Fitting an antibody to a bacterial immunity protein

A surface crowded with charges is a difficult thing to bind. Its side chains are comfortable in water, and a binder has to compensate for the water it displaces while also fitting the nonpolar groups in between. That is the problem posed by this mostly helical site on a colicin/pyocin immunity protein from Alphaproteobacteria. Every structure and outcome here is predicted, and none is measured.

The target sequence: MTLDELKEALRAILAIEEQGEIDWCSVEAMCHHVIEELAPKSEPEYPHDMVYRFLDDPDVRQKDTRYADRQRKRLRAWLS

The starting antibody Fv: VH: EVTLKESGPALVKPTQTLTLTCTFSGFSLSTSRKIIGWIRQPPGKALEWLANINWVDWKLYNPSLKNRLTISKDTSKNQVVLTMTNMDPVDTATYYCARLNAPGLLVWGQGTMVTVSS VL: DIQMTQSPSSLSASVGDRVTITCLASEDLEDDLAWYQQKPGKAPKLLIYAADSLESGVPSRFSGSGSGTDYTLTISSLQPEDFATYYCQQTLRLSTTFGGGTKVEIK

Here is the predicted structure of the unmutated complex.
Amino acid sequence: MTLDELKEALRAILAIEEQGEIDWCSVEAMCHHVIEELAPKSEPEYPHDMVYRFLDDPDVRQKDTRYADRQRKRLRAWLS
Amino acid sequence: EVTLKESGPALVKPTQTLTLTCTFSGFSLSTSRKIIGWIRQPPGKALEWLANINWVDWKLYNPSLKNRLTISKDTSKNQVVLTMTNMDPVDTATYYCARLNAPGLLVWGQGTMVTVSS
Amino acid sequence: DIQMTQSPSSLSASVGDRVTITCLASEDLEDDLAWYQQKPGKAPKLLIYAADSLESGVPSRFSGSGSGTDYTLTISSLQPEDFATYYCQQTLRLSTTFGGGTKVEIK
Repeated sequence: MTLDELKEALRAILAIEEQGEIDWCSVEAMCHHVIEELAPKSEPEYPHDMVYRFLDDPDVRQKDTRYADRQRKRLRAWLS
Repeated sequence: EVTLKESGPALVKPTQTLTLTCTFSGFSLSTSRKIIGWIRQPPGKALEWLANINWVDWKLYNPSLKNRLTISKDTSKNQVVLTMTNMDPVDTATYYCARLNAPGLLVWGQGTMVTVSS
Repeated sequence: DIQMTQSPSSLSASVGDRVTITCLASEDLEDDLAWYQQKPGKAPKLLIYAADSLESGVPSRFSGSGSGTDYTLTISSLQPEDFATYYCQQTLRLSTTFGGGTKVEIK
């Protein structure tokens, strides 16, 4: 997965999480898929800790709206 | 249910190498994409992080102990192994393995006490 | 490495007291700070993550606050089961570090 492909995948996940009713099953599946595509082939071209935390925490984002907003804001700042 | 369990010797002599195994169930390291870490705690003292390993064999070590530590995994056995060389009485501690969730250490093993003495 | 300074190292309190524990970091953690409770002979238990977010099943008398380098754990009305040692942890980096601990003892 290239850096541009990673950024596009992360924007797609954010777009789902911007909906009024969030499909968390789709968010979890997309996060898991991105981790699989990153892990075997990745070099650290991105803030690894920040991106990894976002992909690893959809269960936390689902149960804690304030935490979720904070993580999305951090990720959006990096993507801009 | 996610569980972790530490195993290894309760007593080690000075200069010997300690080998600890973390056996986990309720998740797969490769499927869940989780990080397993080791933390120790000397009797009556603070927690000290030792090492992490992830599903792609990316490893991190506490810089003060890096020359003495090796972490590895056996995905087929759901195991993570920590090796610490040249043990000393000051290394007497309870050793924990834990699974990192992004915001913290959510699941801890029960710990195993390791005493280093002659 | 990020240094974590926790205070006080110990305190004595009575049931019903308000207890405040402080954690200072050597650099801005961006709210990536966790709090743990540990009872004798047991592994630590996560209480608070992301500075102020309460973990599931943790009583509402526990709260976290602070930002930047200064963080606080508060127990609003101490209960008998809250006598334990408390640790902060920076989670900004995967090379995580813990505070020195605060032992809360019965007065």

Numbering is sequential along each chain. Antibody residues carry a VH or VL label, and unlabelled residues belong to the target. At the start, VH lies against H32, I35, Y52 and D56, while VL offers acidic side chains to R53, R66, R70 and R74. Each candidate is made from the best design so far, called the parent sequence.

The first candidate changes P to R at VH position 103 and L to M at VL position 94. It should bind about as well as the parent sequence, which stays in place. The arginine rests against V60 as proline does, and the methionine keeps the contact with D49, adding a backbone hydrogen bond for no evident net benefit.

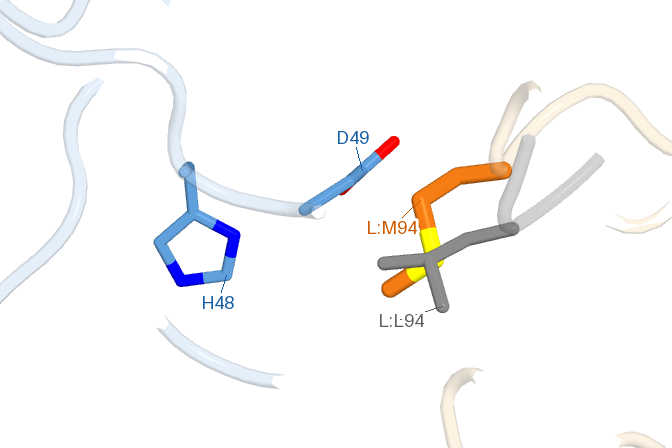
L to M at VL position 94 beside H48 and D49, with the old side chain gray, the new one orange and target residues blue. Here and below, any dashes link polar atoms that lie close in one sampled model; the text follows the consensus of the predictions, so the two can differ.

With Y to F at VL position 49, predicted binding is worse. This framework tyrosine touches V60 and hydrogen bonds to D64, using a hydroxyl that phenylalanine lacks. Losing that bond with nothing in return may be the cost, but the mutant cannot be placed reliably on the target.

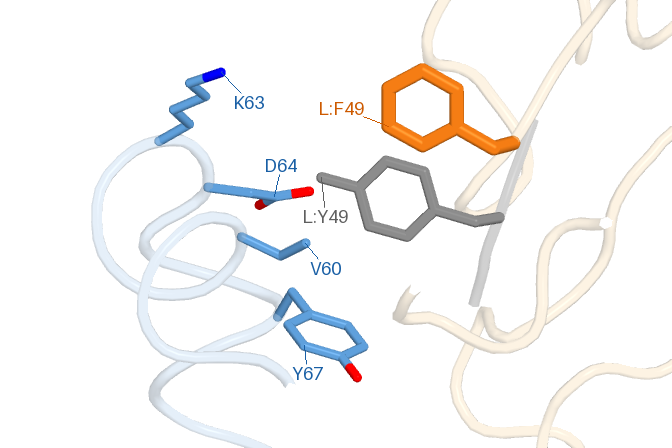
Y to F at VL position 49, with V60, K63, D64 and Y67.

Given A to E at VH position 102, modelled binding drops. The alanine, in CDR-H3, nestles against R53 and D57 and makes a backbone hydrogen bond to D56. Glutamate would bring bulk and negative charge toward those aspartates, a plausible problem, though no trustworthy structure emerges to confirm it.

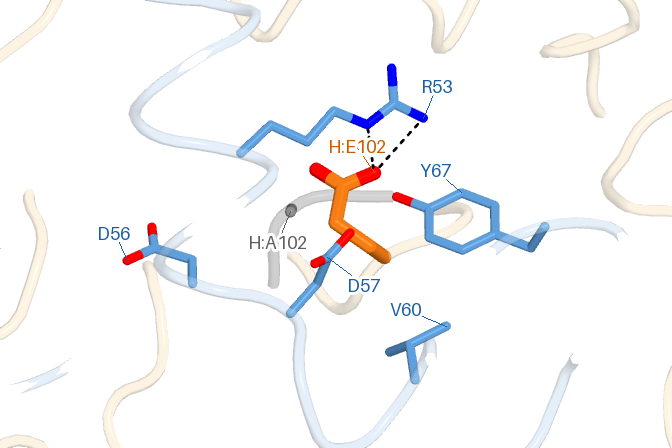
A to E at VH position 102, with R53, D56, D57, V60 and Y67.

For Y to W at VL position 49, the computed verdict is essentially no change, so tyrosine stays. Tryptophan gives up the hydrogen bond but lies against V60, D64 and Y67, while VH V56 loses touch with A39. The broader ring may repay in packing what the missing bond costs.

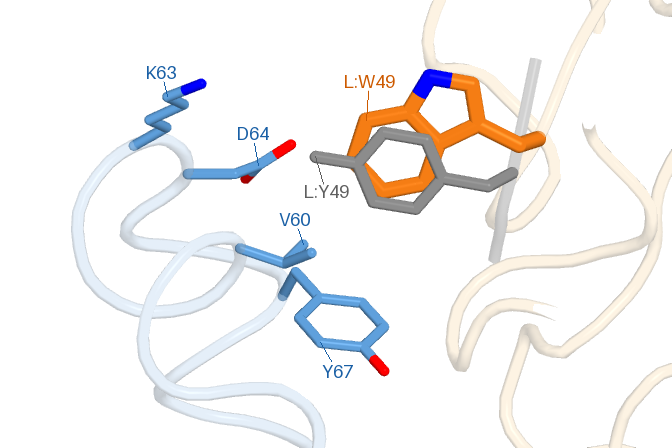
Y to W at VL position 49, with V60, K63, D64 and Y67.

According to the prediction, the variant with A to G at VH position 102 binds better, and it becomes the parent sequence. The backbone bond to D56 survives, while the packing against R53 and D57 goes. Lost contacts hardly explain a gain; perhaps the smaller, more flexible glycine lets the loop settle more comfortably.

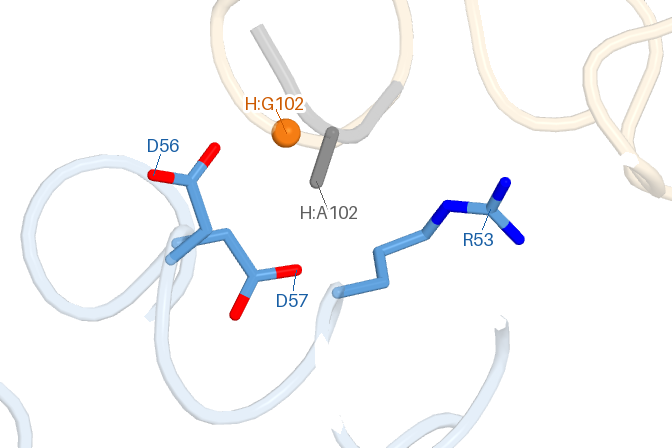
A to G at VH position 102, with R53, D56 and D57.

Next come G to E at VH position 102, Y to M at VL position 49 and A to D at VL position 50: predicted binding is down. Glutamate trades the D56 bond for contact with V60, methionine finds no stable partner, and VL S53 loses its bond to D64. The aspartate pairs with R70, but gives up alanine's packing against Y67 and sits near the like charge of D64. Any of these could contribute.

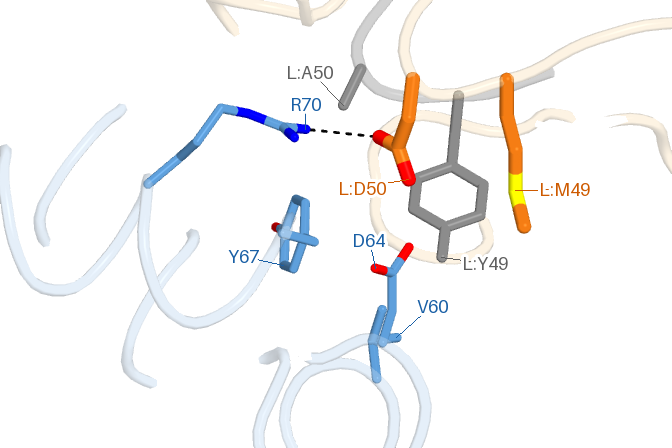
A to D at VL position 50 and Y to M at VL position 49, with V60, D64, Y67 and R70.

The mutant with L to F at VL position 92 should bind more tightly than the parent sequence, and it is carried forward. In CDR-L3, leucine only grazes D49 and R53, whereas the new residue makes a backbone hydrogen bond to R53. VH V56 also reaches E36, and VH W58 and VL L94 reach Y52, suggesting that the ring helps indirectly by adjusting how the antibody sits.

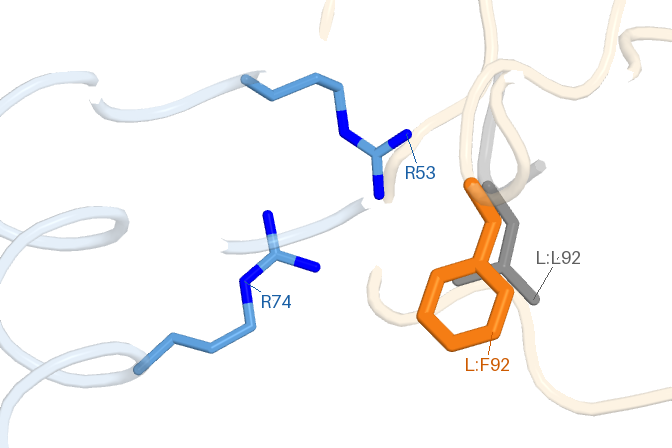
L to F at VL position 92, with R53 and R74.

A candidate combining P to V at VH position 103 with F to E at VL position 92 is judged worse in the prediction. Valine preserves proline's contacts with V60 and Y67. Glutamate keeps the backbone bond and adds salt bridges to R53 and R74, while VH K34 loses its bridge to D59. The new pairs may not repay the cost of taking a charge out of water, but neither mutation is tested alone.

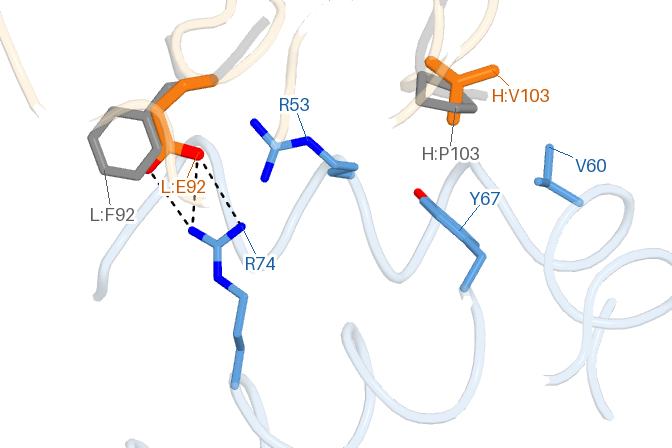
F to E at VL position 92 and P to V at VH position 103, with R53, V60, Y67 and R74.

With P to I at VH position 103 and Y to N at VL position 49, expected binding falls. Isoleucine holds on to Y67 but not V60. Asparagine merely brushes D64, replacing neither tyrosine's hydrogen bond nor its packing against V60 and Y67. Together they appear to leave this nonpolar patch poorly covered.

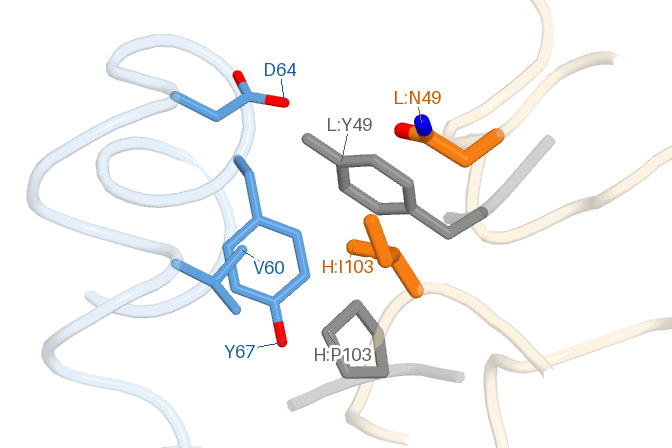
P to I at VH position 103 and Y to N at VL position 49, with V60, D64 and Y67.

For a set of VH mutations, I to R at position 35, N to V at position 54 and P to L at position 103, the computed call is a loss. Arginine exchanges packing against Y52 for a salt bridge to D56, and valine cannot make asparagine's hydrogen bond to Y52. Leucine keeps proline's partners. A looser hold on Y52 is possible, but the contacts do not single out a cause.

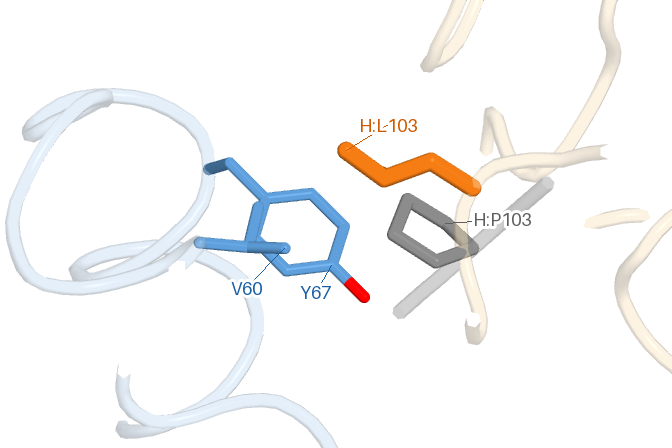
P to L at VH position 103, with V60 and Y67.

The variant with Y to I at VL position 49 is predicted to bind far worse than the parent sequence. Isoleucine scarcely reaches D64 and loses V60 and Y67, and VH contacts with Y52 and E36 slip as well. A short, branched side chain seems unable to span the surface that tyrosine or tryptophan covers.

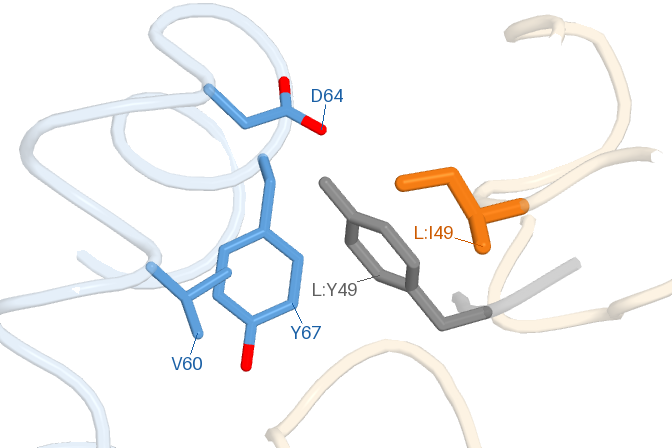
Y to I at VL position 49, with V60, D64 and Y67.

Another candidate changes VH, with V to A at position 56, W to Y at position 58 and P to A at position 103: modelled binding goes down. Each side chain shrinks. VH A56 lets go of E36, VH Y58 retains Y52 but not P40 or H48, and VH A103 retains V60 but not Y67. The combined loss of packing is a likely explanation.

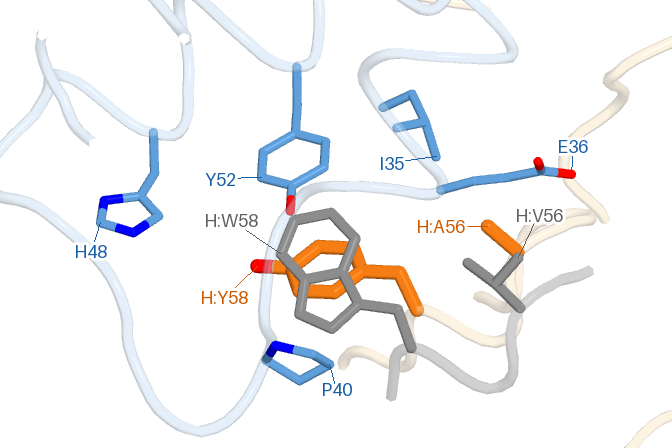
W to Y at VH position 58 and V to A at VH position 56, with target I35, E36, P40, H48 and Y52.

The VH mutant with R to L at position 33, I to R at position 35 and W to Y at position 58 should bind more strongly, and it becomes the parent sequence. In CDR-H1, leucine gives up a salt bridge to E36 but extends the packing from H32 to C31 and P58, suitable company for a nonpolar side chain. The new arginine leaves Y52 and only skims D56, and tyrosine again keeps just Y52. Both of those mutations also appear in losing candidates, so leucine is an appealing explanation, though nothing isolates it.

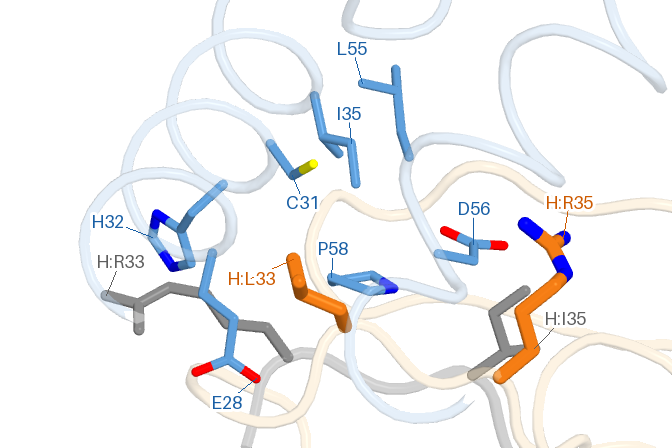
R to L at VH position 33 and I to R at VH position 35, with target E28, C31, H32, I35, L55, D56 and P58.

With W to F at VH position 55 and R to K at VL position 93, predicted binding is judged better, and both mutations are kept. The smaller ring, in CDR-H2, still covers target H32, I35 and E36. Lysine stays against D49 and adds a salt bridge to it. Elsewhere, VH R35 now pairs with D56 and VH G102 makes a backbone bond to D57, so the benefit may be spread across the interface.

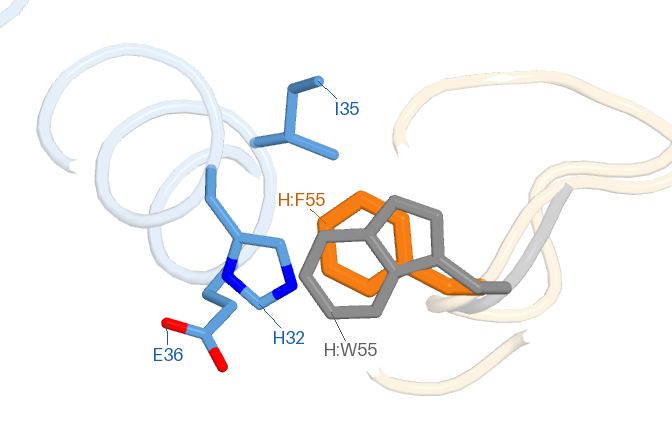
W to F at VH position 55, with target H32, I35 and E36.

Given E to W at VL position 30 and T to D at VL position 91, computed binding drops steeply. Tryptophan leans on R74 but loses glutamate's salt bridge and backbone bond to it. Aspartate keeps threonine's backbone bond to R53 and adds a salt bridge, yet the links from VH R35 to D56, VH G102 to D57 and VL Y49 to Y67 disappear. Either mutation could be disturbing the wider fit.

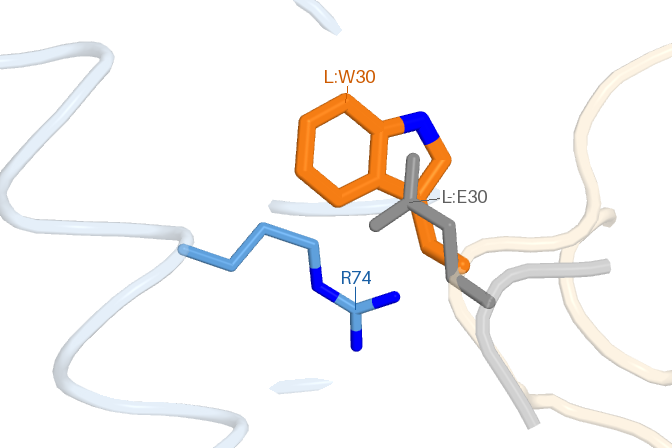
E to W at VL position 30, with R74.

The best design overall carries VH L33, R35, F55, Y58 and G102, together with VL F92 and K93. It is predicted to bind far better than the starting antibody, and its interface is modelled with confidence.

Its sequence: VH: EVTLKESGPALVKPTQTLTLTCTFSGFSLSTSLKRIGWIRQPPGKALEWLANINFVDYKLYNPSLKNRLTISKDTSKNQVVLTMTNMDPVDTATYYCARLNGPGLLVWGQGTMVTVSS VL: DIQMTQSPSSLSASVGDRVTITCLASEDLEDDLAWYQQKPGKAPKLLIYAADSLESGVPSRFSGSGSGTDYTLTISSLQPEDFATYYCQQTFKLSTTFGGGTKVEIK

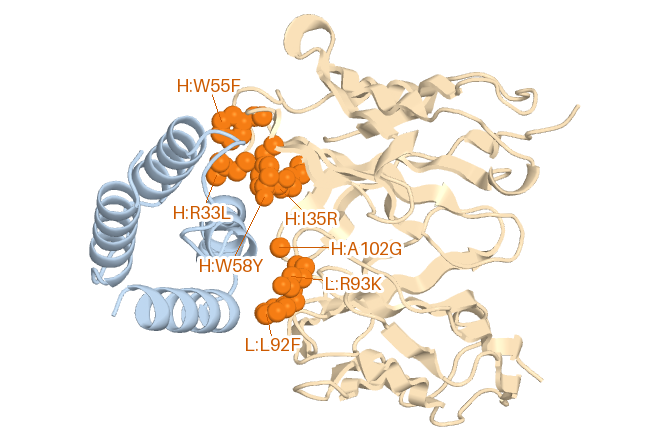
The whole final complex, with the target pale blue, the antibody pale orange and side chains that differ from the start as orange spheres.

The predictions favor a binder that matches this target's charges region by region. Acidic VL E30 and VL D32 meet R74, and VL D52 meets R66. Basic VH K34, VH R35 and VL K93 answer D59, D56 and D49, respectively. Between these pairs, the preferred design places nonpolar side chains: VH L33 against C31, H32 and P58, VH F55 and VH V56 along the helix bearing target I35, and VH P103 against V60.

The clearest preferences, from single mutations, are for tiny glycine at VH position 102, phenylalanine over leucine at VL position 92, and a large ring with a polar group, tyrosine or tryptophan, at VL position 49. The predictions argue against smaller side chains at that framework position and against glutamate at VH position 102. They also discourage adding acids simply because a target arginine is near: candidates with a new acid at VL position 50, 91 or 92, always alongside other mutations, gain salt bridges and are still expected to bind less well.